# A minibinder for a thioredoxin family protein from Zhenhengia yiwuensis

The binder covers a short helix and its flanking loops on the target, a thioredoxin family protein from Zhenhengia yiwuensis. This surface mixes nonpolar side chains with exposed backbone and a few polar groups.

Target sequence: MQEVTTKEQIQDELNGHEMVVLYFTGSTCGACQAIRSKLEAMLRTYPYVKGIEVNGMKWPHIAADYGVFTLPIFILFVRAKEVVRESKHVNLLNFEERILRYQSMLEE

Starting binder sequence: SKLKEKEKEELLKFYQEIMEIIENSEREKMVEKAKEAYKKSGLSGENSKDFHDFIEDVLEDPDLSLDEIKEKIMVRFAKILKKIEEEQ

The two are predicted to dock like this:
Amino acid sequence: MQEVTTKEQIQDELNGHEMVVLYFTGSTCGACQAIRSKLEAMLRTYPYVKGIEVNGMKWPHIAADYGVFTLPIFILFVRAKEVVRESKHVNLLNFEERILRYQSMLEE
Amino acid sequence: SKLKEKEKEELLKFYQEIMEIIENSEREKMVEKAKEAYKKSGLSGENSKDFHDFIEDVLEDPDLSLDEIKEKIMVRFAKILKKIEEEQ
């Protein structure tokens, strides 16, 4: 997953791809790494979704700009608009179903 | 406003210095280093004092791990940024 460190980089990715997952990570701790690994594995199934990550501990002002007050958070953007966000205690299967739903809508 | 953006920028610099202190210092020296960083920052006003007081409180709590301390500081920082944005 590509790491970005500025809001401008986020905006560039949102404008350059139809579907983007923005992952705000908290640290390199084991639980955060396990969640990151699961997200990366899921995204390999959906190559039309661009994954990007931001260190929310290092860049808390960027996290605050997106209304992120707990870590980790996964946000799906479709055509640069936020459509869903999920936290670490939410099943990635629900997030994956939303990816499929929105991709079906874009193909129509 | 320009004052809000300057306050947020200066608080961000202080937050980042605190995170470096936590990553690079012995636990027992962190409070002293945080006090020195606050003094050196030149920060004044209620928001910065509240933030610094909170930092000292969590650093002094022996029941918190360093990871818990960092998360609490990040959450408080984000709340203070929101408070500044809502001020007239």
């Amino acid at each position: 997953m590509q790491e970005v460190t500025t809001k401008e980089q986020i905006q560039d990715e949102l404008n350059g791809h139809e579907m983007v997952v923005l992952y705000f990570t908290g640290s390199t701790c084991g639980a955060c790494q396990a969640i990151r690994s699961k997200l990366e594995a899921m995204l390999r199934t959906y190559p039309y979704v661009k994954g990007i990550e931001v260190n929310g501990m290092k860049w808390p002002h960027i996290a605050a700009d997106y209304g992120v007050f707990t870590l980790p958070i996964f946000i799906l953007f479709v055509r640069a608009k936020e459509v869903v966000r999920e936290s670490k205690h939410v099943n990635l299967l629900n997030f994956e179903e939303r990816i499929l739903r929105y991709q079906s809508m874009l193909e129509e | 406003s320009k004052l809000k953006e300057k306050e947020k920028e200066e608080l961000l610099k202080f937050y980042q210095e605190i995170m470096e202190i936590i990553e690079n210092s012995e636990r027992e020296k962190m409070v002293e280093k945080a006090k020195e960083a606050y003094k050196k920052s030149g920060l004044s006003g209620e928001n910065s004092k509240d933030f610094h007081d909170f930092i000292e409180d969590v650093l002094e709590d022996p029941d918190l791990s360093l990871d818990e301390i960092k998360e609490k500081i990040m959450v408080r920082f984000a709340k203070i940024l929101k408070k500044i944005e809502e001020e007239q």

The 88-residue binder meets this surface with helices 1 and 4. From helix 1, L12 lies against target P60 and H61, while Y15 touches target M57 and P60 and hydrogen-bonds to the M57 backbone. From helix 4, M74 contacts target M57, P60 and L71, and F77, A78 and L81 meet target P60, F69 and H61, respectively.

Every structure and every verdict on binding here comes from prediction, not measurement. Each design is made from and compared with the best so far, called the working design. All replacements are in the binder.

## Design 1: K79->Q

K79, on helix 4, has no lasting contact with the target. Predicted affinity is essentially unchanged by K79->Q. Glutamine also stays clear of the target, so the lost charge seems to matter little. The starting sequence remains the working design.

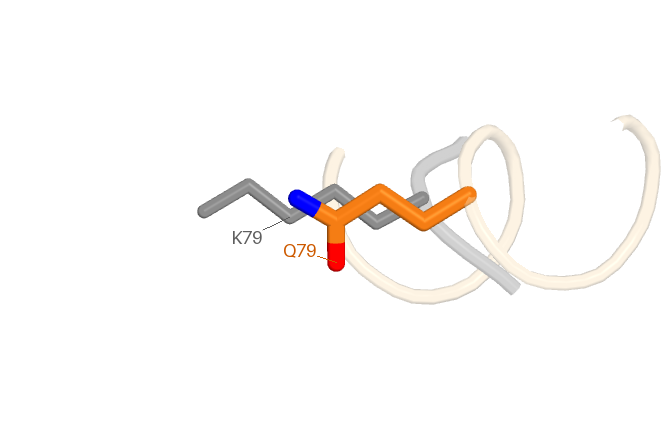
K79->Q, with the old side chain gray and the new one orange; target residues, blue in the close-ups, are too distant to appear here. In every panel, a dashed line is a polar contact in that particular model; the discussion ignores those that don't recur across predictions.

## Design 2: L81->K

L81, late in helix 4, rests against target H61. L81->K is predicted to be severely damaging and is dropped. The binder no longer settles into a reliable pose, probably because a charged amine is a poor substitute for a nonpolar contact with the histidine ring.

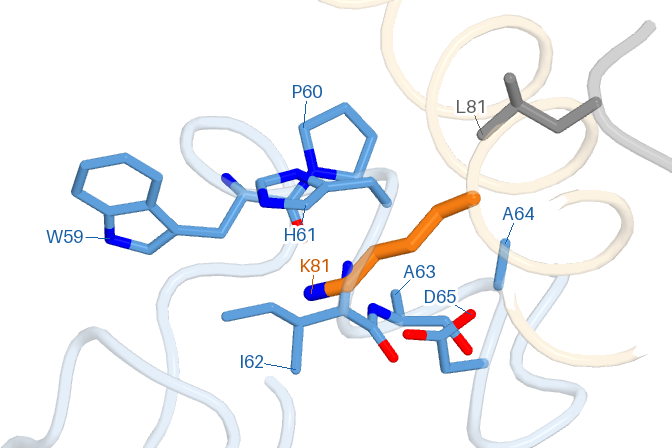
L81->K, overlaid on the earlier pose, beside target residues W59 through D65.

## Design 3: L12->I

L12 extends from helix 1 onto target P60 and H61. The calculation disfavors L12->I, so leucine stays. The resulting pose is uncertain. Isoleucine is just as nonpolar, but it branches closer to the backbone, which may spoil the fit or the helix itself.

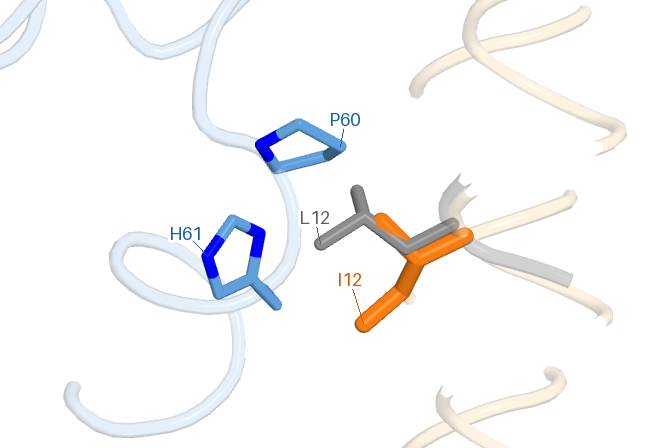
L12->I near target P60 and H61.

## Design 4: Q16->M

Q16, on helix 1, only brushes target K58 and W59. Q16->M is predicted to weaken binding and is not kept. No dependable pose emerges. A polar side chain may be more suitable at this rim position, next to a charged target residue.

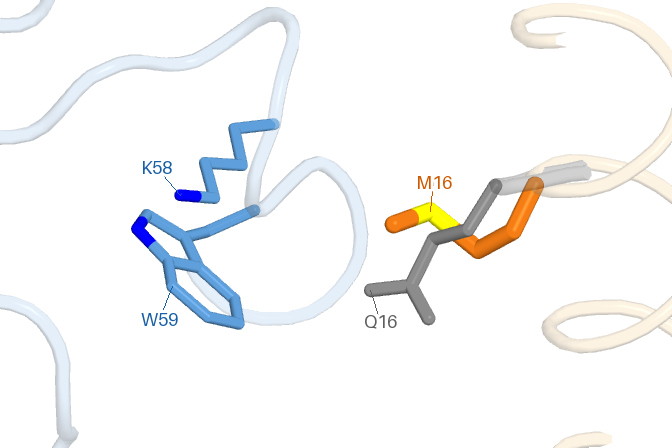
Q16->M near target K58 and W59.

## Design 5: M74->I

M74 sits centrally on helix 4, against target M57, P60 and L71. With M74->I, predicted affinity decreases sharply, and the replacement is discarded. The model cannot place the binder with confidence. Isoleucine, shorter and branched near the backbone, probably cannot reach across the patch that methionine covers.

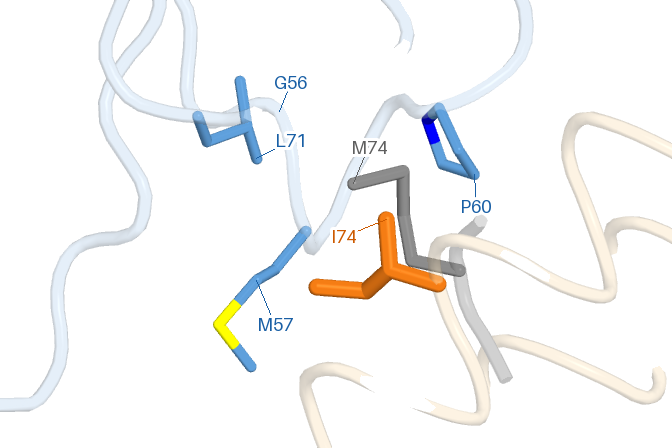
M74->I among target G56, M57, P60 and L71.

## Design 6: E71->S

Binder E71, on helix 4, grazes target M57. E71->S is predicted to be tolerated without benefit, and the working design stands. Serine keeps the same faint contact, and binder A78 now reaches target A64. The acidic group appears dispensable.

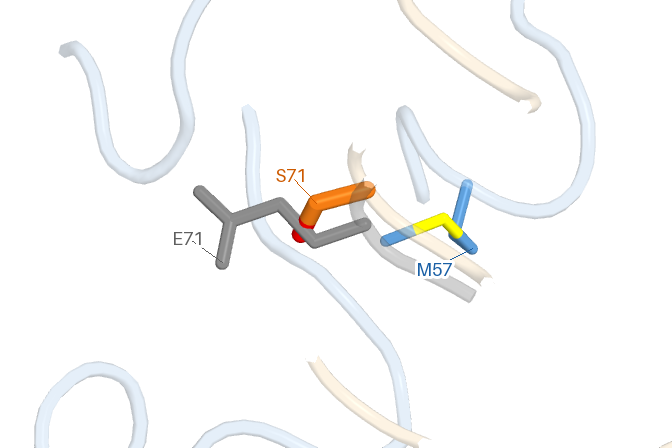
E71->S beside target M57.

## Design 7: V75->S

V75, also on helix 4, makes only glancing contact with target F69. V75->S is computed to be strongly favorable and enters the working design.

S75 hydrogen-bonds to the backbone of target F69. Binder K79 now lies against F69, and A78 reaches target A64, while Y15 loses its packing against target M57 but keeps its hydrogen bond. Loops often leave backbone groups free to pair, and a small hydroxyl side chain can satisfy one where valine cannot. That bond, perhaps with a closer seating of helix 4, is the likely source of the gain.

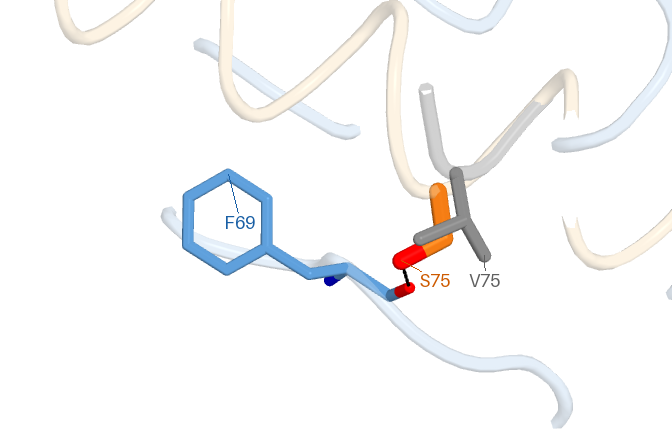
V75->S beside target F69.

## Design 8: E71->K

Binder E71 still lies at the margin of target M57. E71->K is computed to be unfavorable, so glutamate stays. Lysine skims target C29 and M57, contacts that do not explain the decline. Since serine was tolerated, the added positive charge is a likelier cause than the lost negative one.

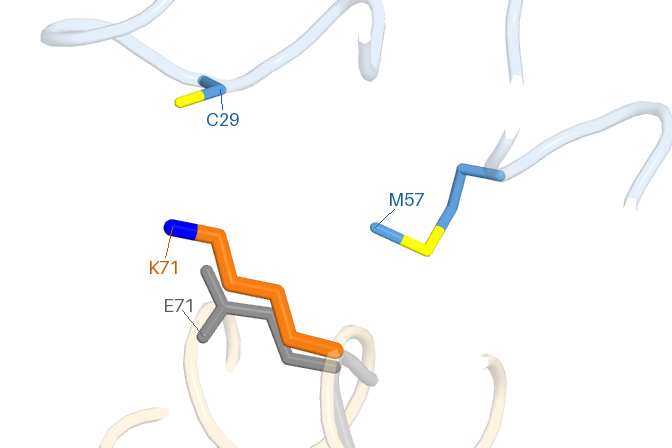
E71->K near target C29 and M57.

## Design 9: L81->K

With S75 in place, L81 contacts target A64 as well as H61. Predicted affinity decreases steeply with L81->K, which is set aside. As in design 2, no convincing pose is found. The hydrogen bond at S75 apparently cannot offset a charge at this nonpolar contact.

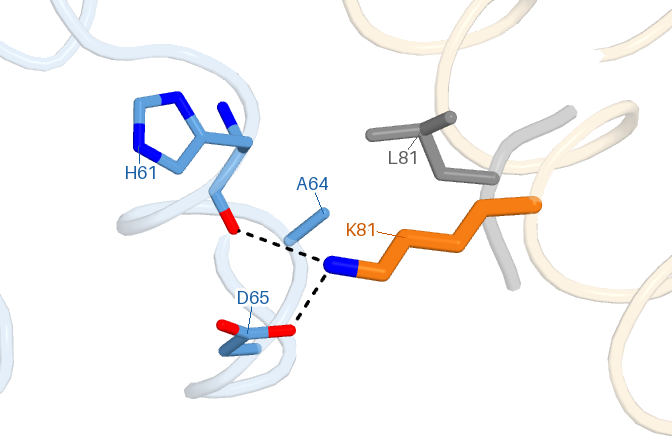
L81->K near target H61, A64 and D65.

## Design 10: D67->F

D67, near the start of helix 4, has no persistent target contact. D67->F is disfavored by the calculation and is not carried forward. Phenylalanine finds no steady partner either, so the contacts offer no explanation. An exposed ring may simply suit the start of a helix less well than aspartate.

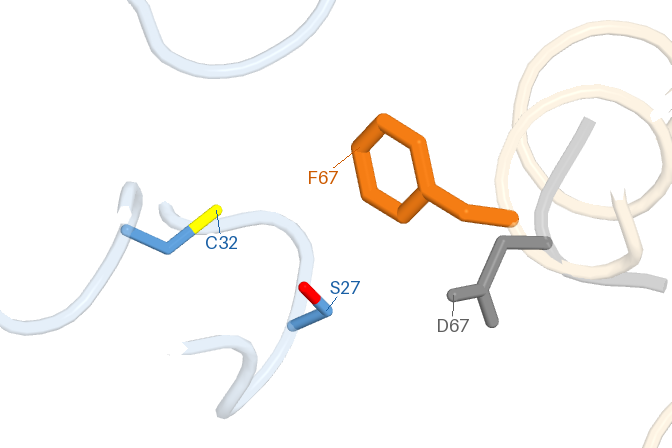
D67->F with target S27 and C32.

## Design 11: Q16->K and M74->F

Q16 lightly touches target K58, and M74 lies on target M57, P60 and L71. Together, Q16->K and M74->F are predicted to strengthen binding, and both join the working design.

F74 keeps the methionine's partners and adds target G56, A63, F69 and T70. K16 only brushes target K58 and W59, and binder M19 gains a contact with target M57. A broad, flat ring filling the space between the target's helix and loops is a plausible explanation, but neither replacement is tested alone, so the credit cannot be assigned.

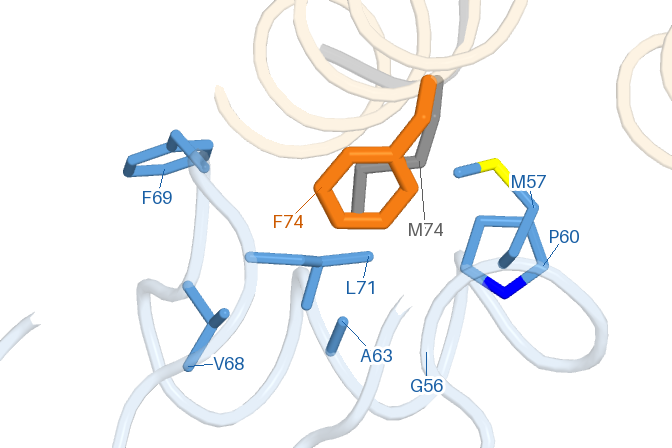
M74->F among target G56, M57, P60, A63, V68, F69 and L71.

## Design 12: G45->T and I73->V

G45 lies in a binder loop and I73 on helix 4, and neither has a steady target contact. G45->T with I73->V leaves predicted affinity about level, and the pair is not adopted. Both new side chains also stay off the target, which probably accounts for the indifference.

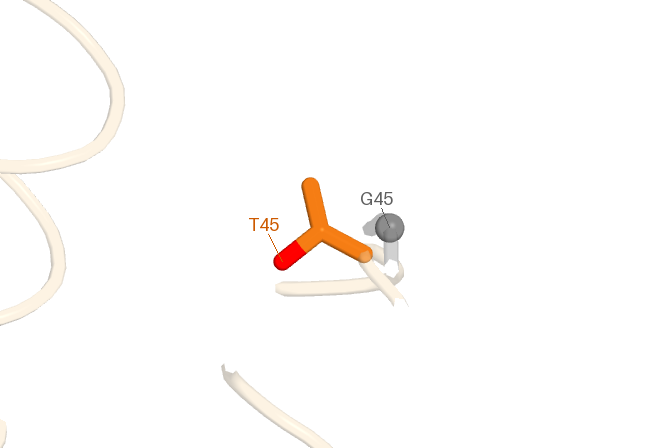
G45->T, with no target residue close enough to show.

## Design 13: K16->F

K16 sits at the rim, just touching target K58 and W59. K16->F is predicted to weaken binding greatly, so lysine is retained. The pose becomes unreliable. Methionine also fared poorly here, which suggests that this position prefers a flexible, polar side chain, despite the nearby tryptophan.

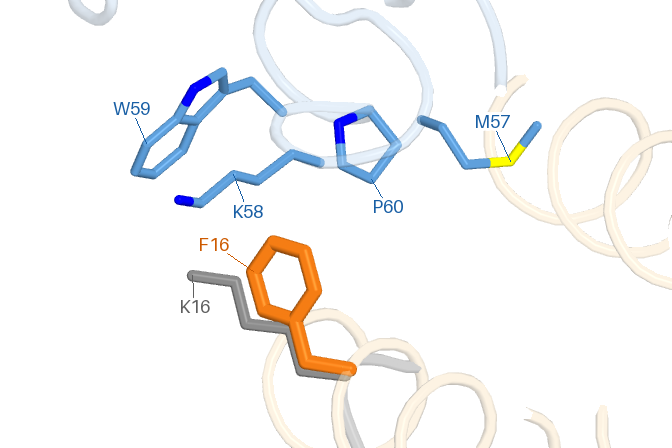
K16->F, overlaid on the earlier pose, near target M57, K58, W59 and P60.

## Design 14: D53->N

D53 belongs to helix 3, away from the interface. The calculation is indifferent to D53->N, and the working design stays as it is. Asparagine makes no lasting target contact either, so this charge seems unimportant to recognition.

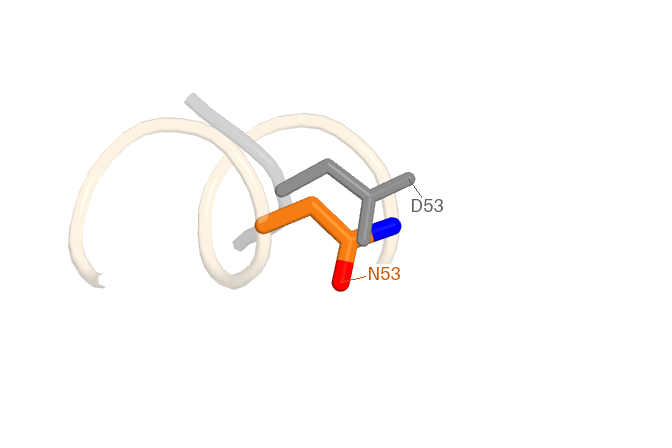
D53->N, with no target residue in range.

## Design 15: F74->Y and K82->D

F74 fills the center of the interface, and K82, farther along helix 4, leans on target F69. The combination of F74->Y and K82->D is computed to be highly unfavorable and is dropped. No trustworthy pose remains. Tyrosine may bury a hydroxyl without a partner, and aspartate lacks the long hydrocarbon stem that lysine can lay on a ring. Either or both could be responsible.

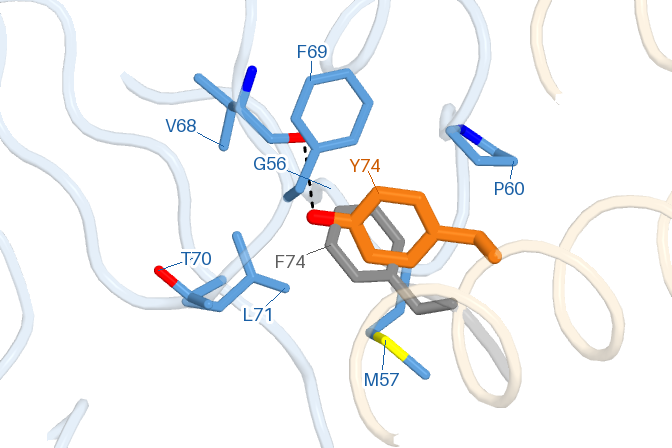
F74->Y among target G56, M57, P60 and V68 through L71.

## Design 16: E71->Q and L81->M

Binder E71 grazes target M57, while L81 contacts target H61 and A64. E71->Q with L81->M is predicted to be tolerated but brings no clear gain, so neither is kept. Q71 skims target M57 and L71, M81 holds target A64 but loses H61, and F74 adds target V68. Unlike lysine, methionine keeps position 81 nonpolar, which may be what matters most there.

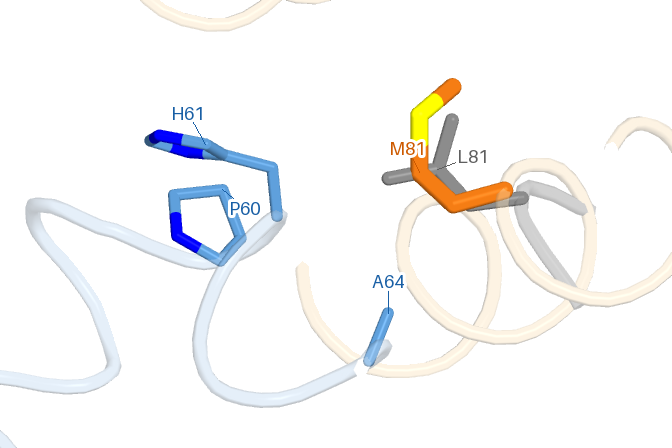
L81->M near target P60, H61 and A64.

## Design 17: E87->Q

E87, in the binder's C-terminal tail, makes no regular contact with the target. Predicted affinity hardly moves with E87->Q, and glutamate stays. Glutamine likewise finds no partner, as expected for a position outside the interface.

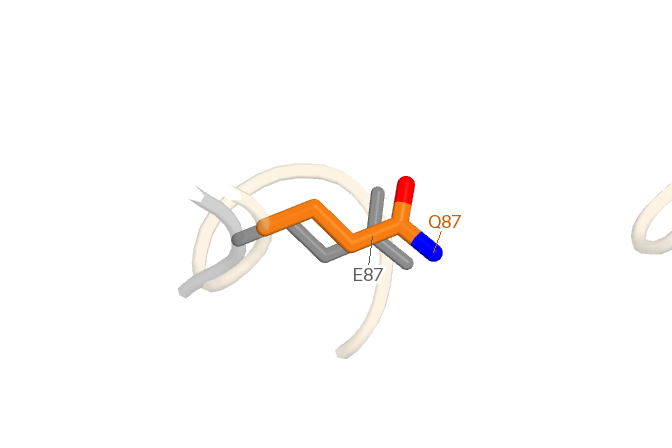
E87->Q, with no target residue near enough to draw.

## Design 18: K70->M and E71->M

On helix 4, binder K70 rests against target M57, which binder E71 only brushes. K70->M with E71->M is computed to be roughly neutral, leaving the working design unchanged. M70 contacts target T28 instead, while M71 lies against target M57 and L71. The pair seems to redistribute contacts along the rim without improving the overall fit.

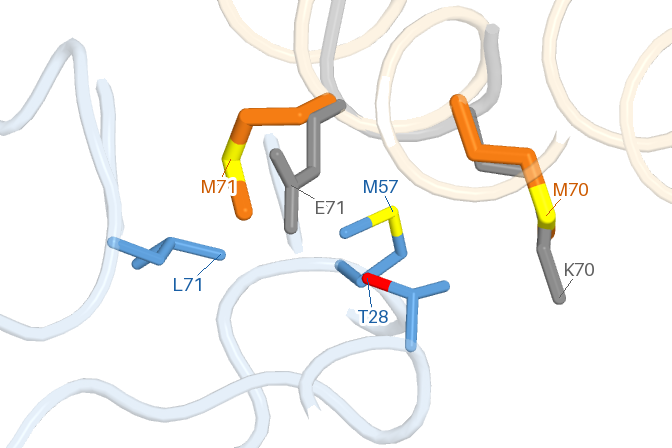
K70->M and E71->M near target T28, M57 and L71.

## What this target wants from a binder

The best overall is design 11, which carries V75->S, Q16->K and M74->F and is predicted to bind much more strongly than the starting binder.

Final binder sequence: SKLKEKEKEELLKFYKEIMEIIENSEREKMVEKAKEAYKKSGLSGENSKDFHDFIEDVLEDPDLSLDEIKEKIFSRFAKILKKIEEEQ

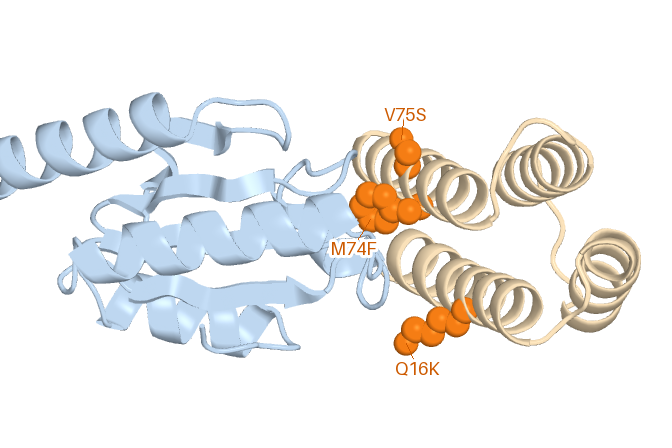
The final complex, with the target pale blue, the binder pale orange and side chains that differ from the start as orange spheres.

The predictions favor a nonpolar center with hydrogen bonds to the target's loop backbone on either side. At binder position 74, the best design has phenylalanine spanning target M57, P60, F69 and L71, although its gain is shared with K16. At position 75, serine bonds to the target F69 backbone and gives the clearest predicted improvement. Y15 makes the other bond, to target M57.

Around this center, the calculation favors leucine over isoleucine at binder position 12, against target P60 and H61. It also favors a nonpolar side chain at 81, near target H61 and A64, and a polar one at 16. Binder M19, K70, F77, A78, K79 and K82 complete the modelled interface, with the last three lying on target F69.

The predictions argue against isoleucine at binder position 74, lysine at 71 or 81, methionine or phenylalanine at 16, phenylalanine at 67, and tyrosine at 74 combined with aspartate at 82. Uncharged replacements at 71 and modest changes away from the interface are predicted to make little difference.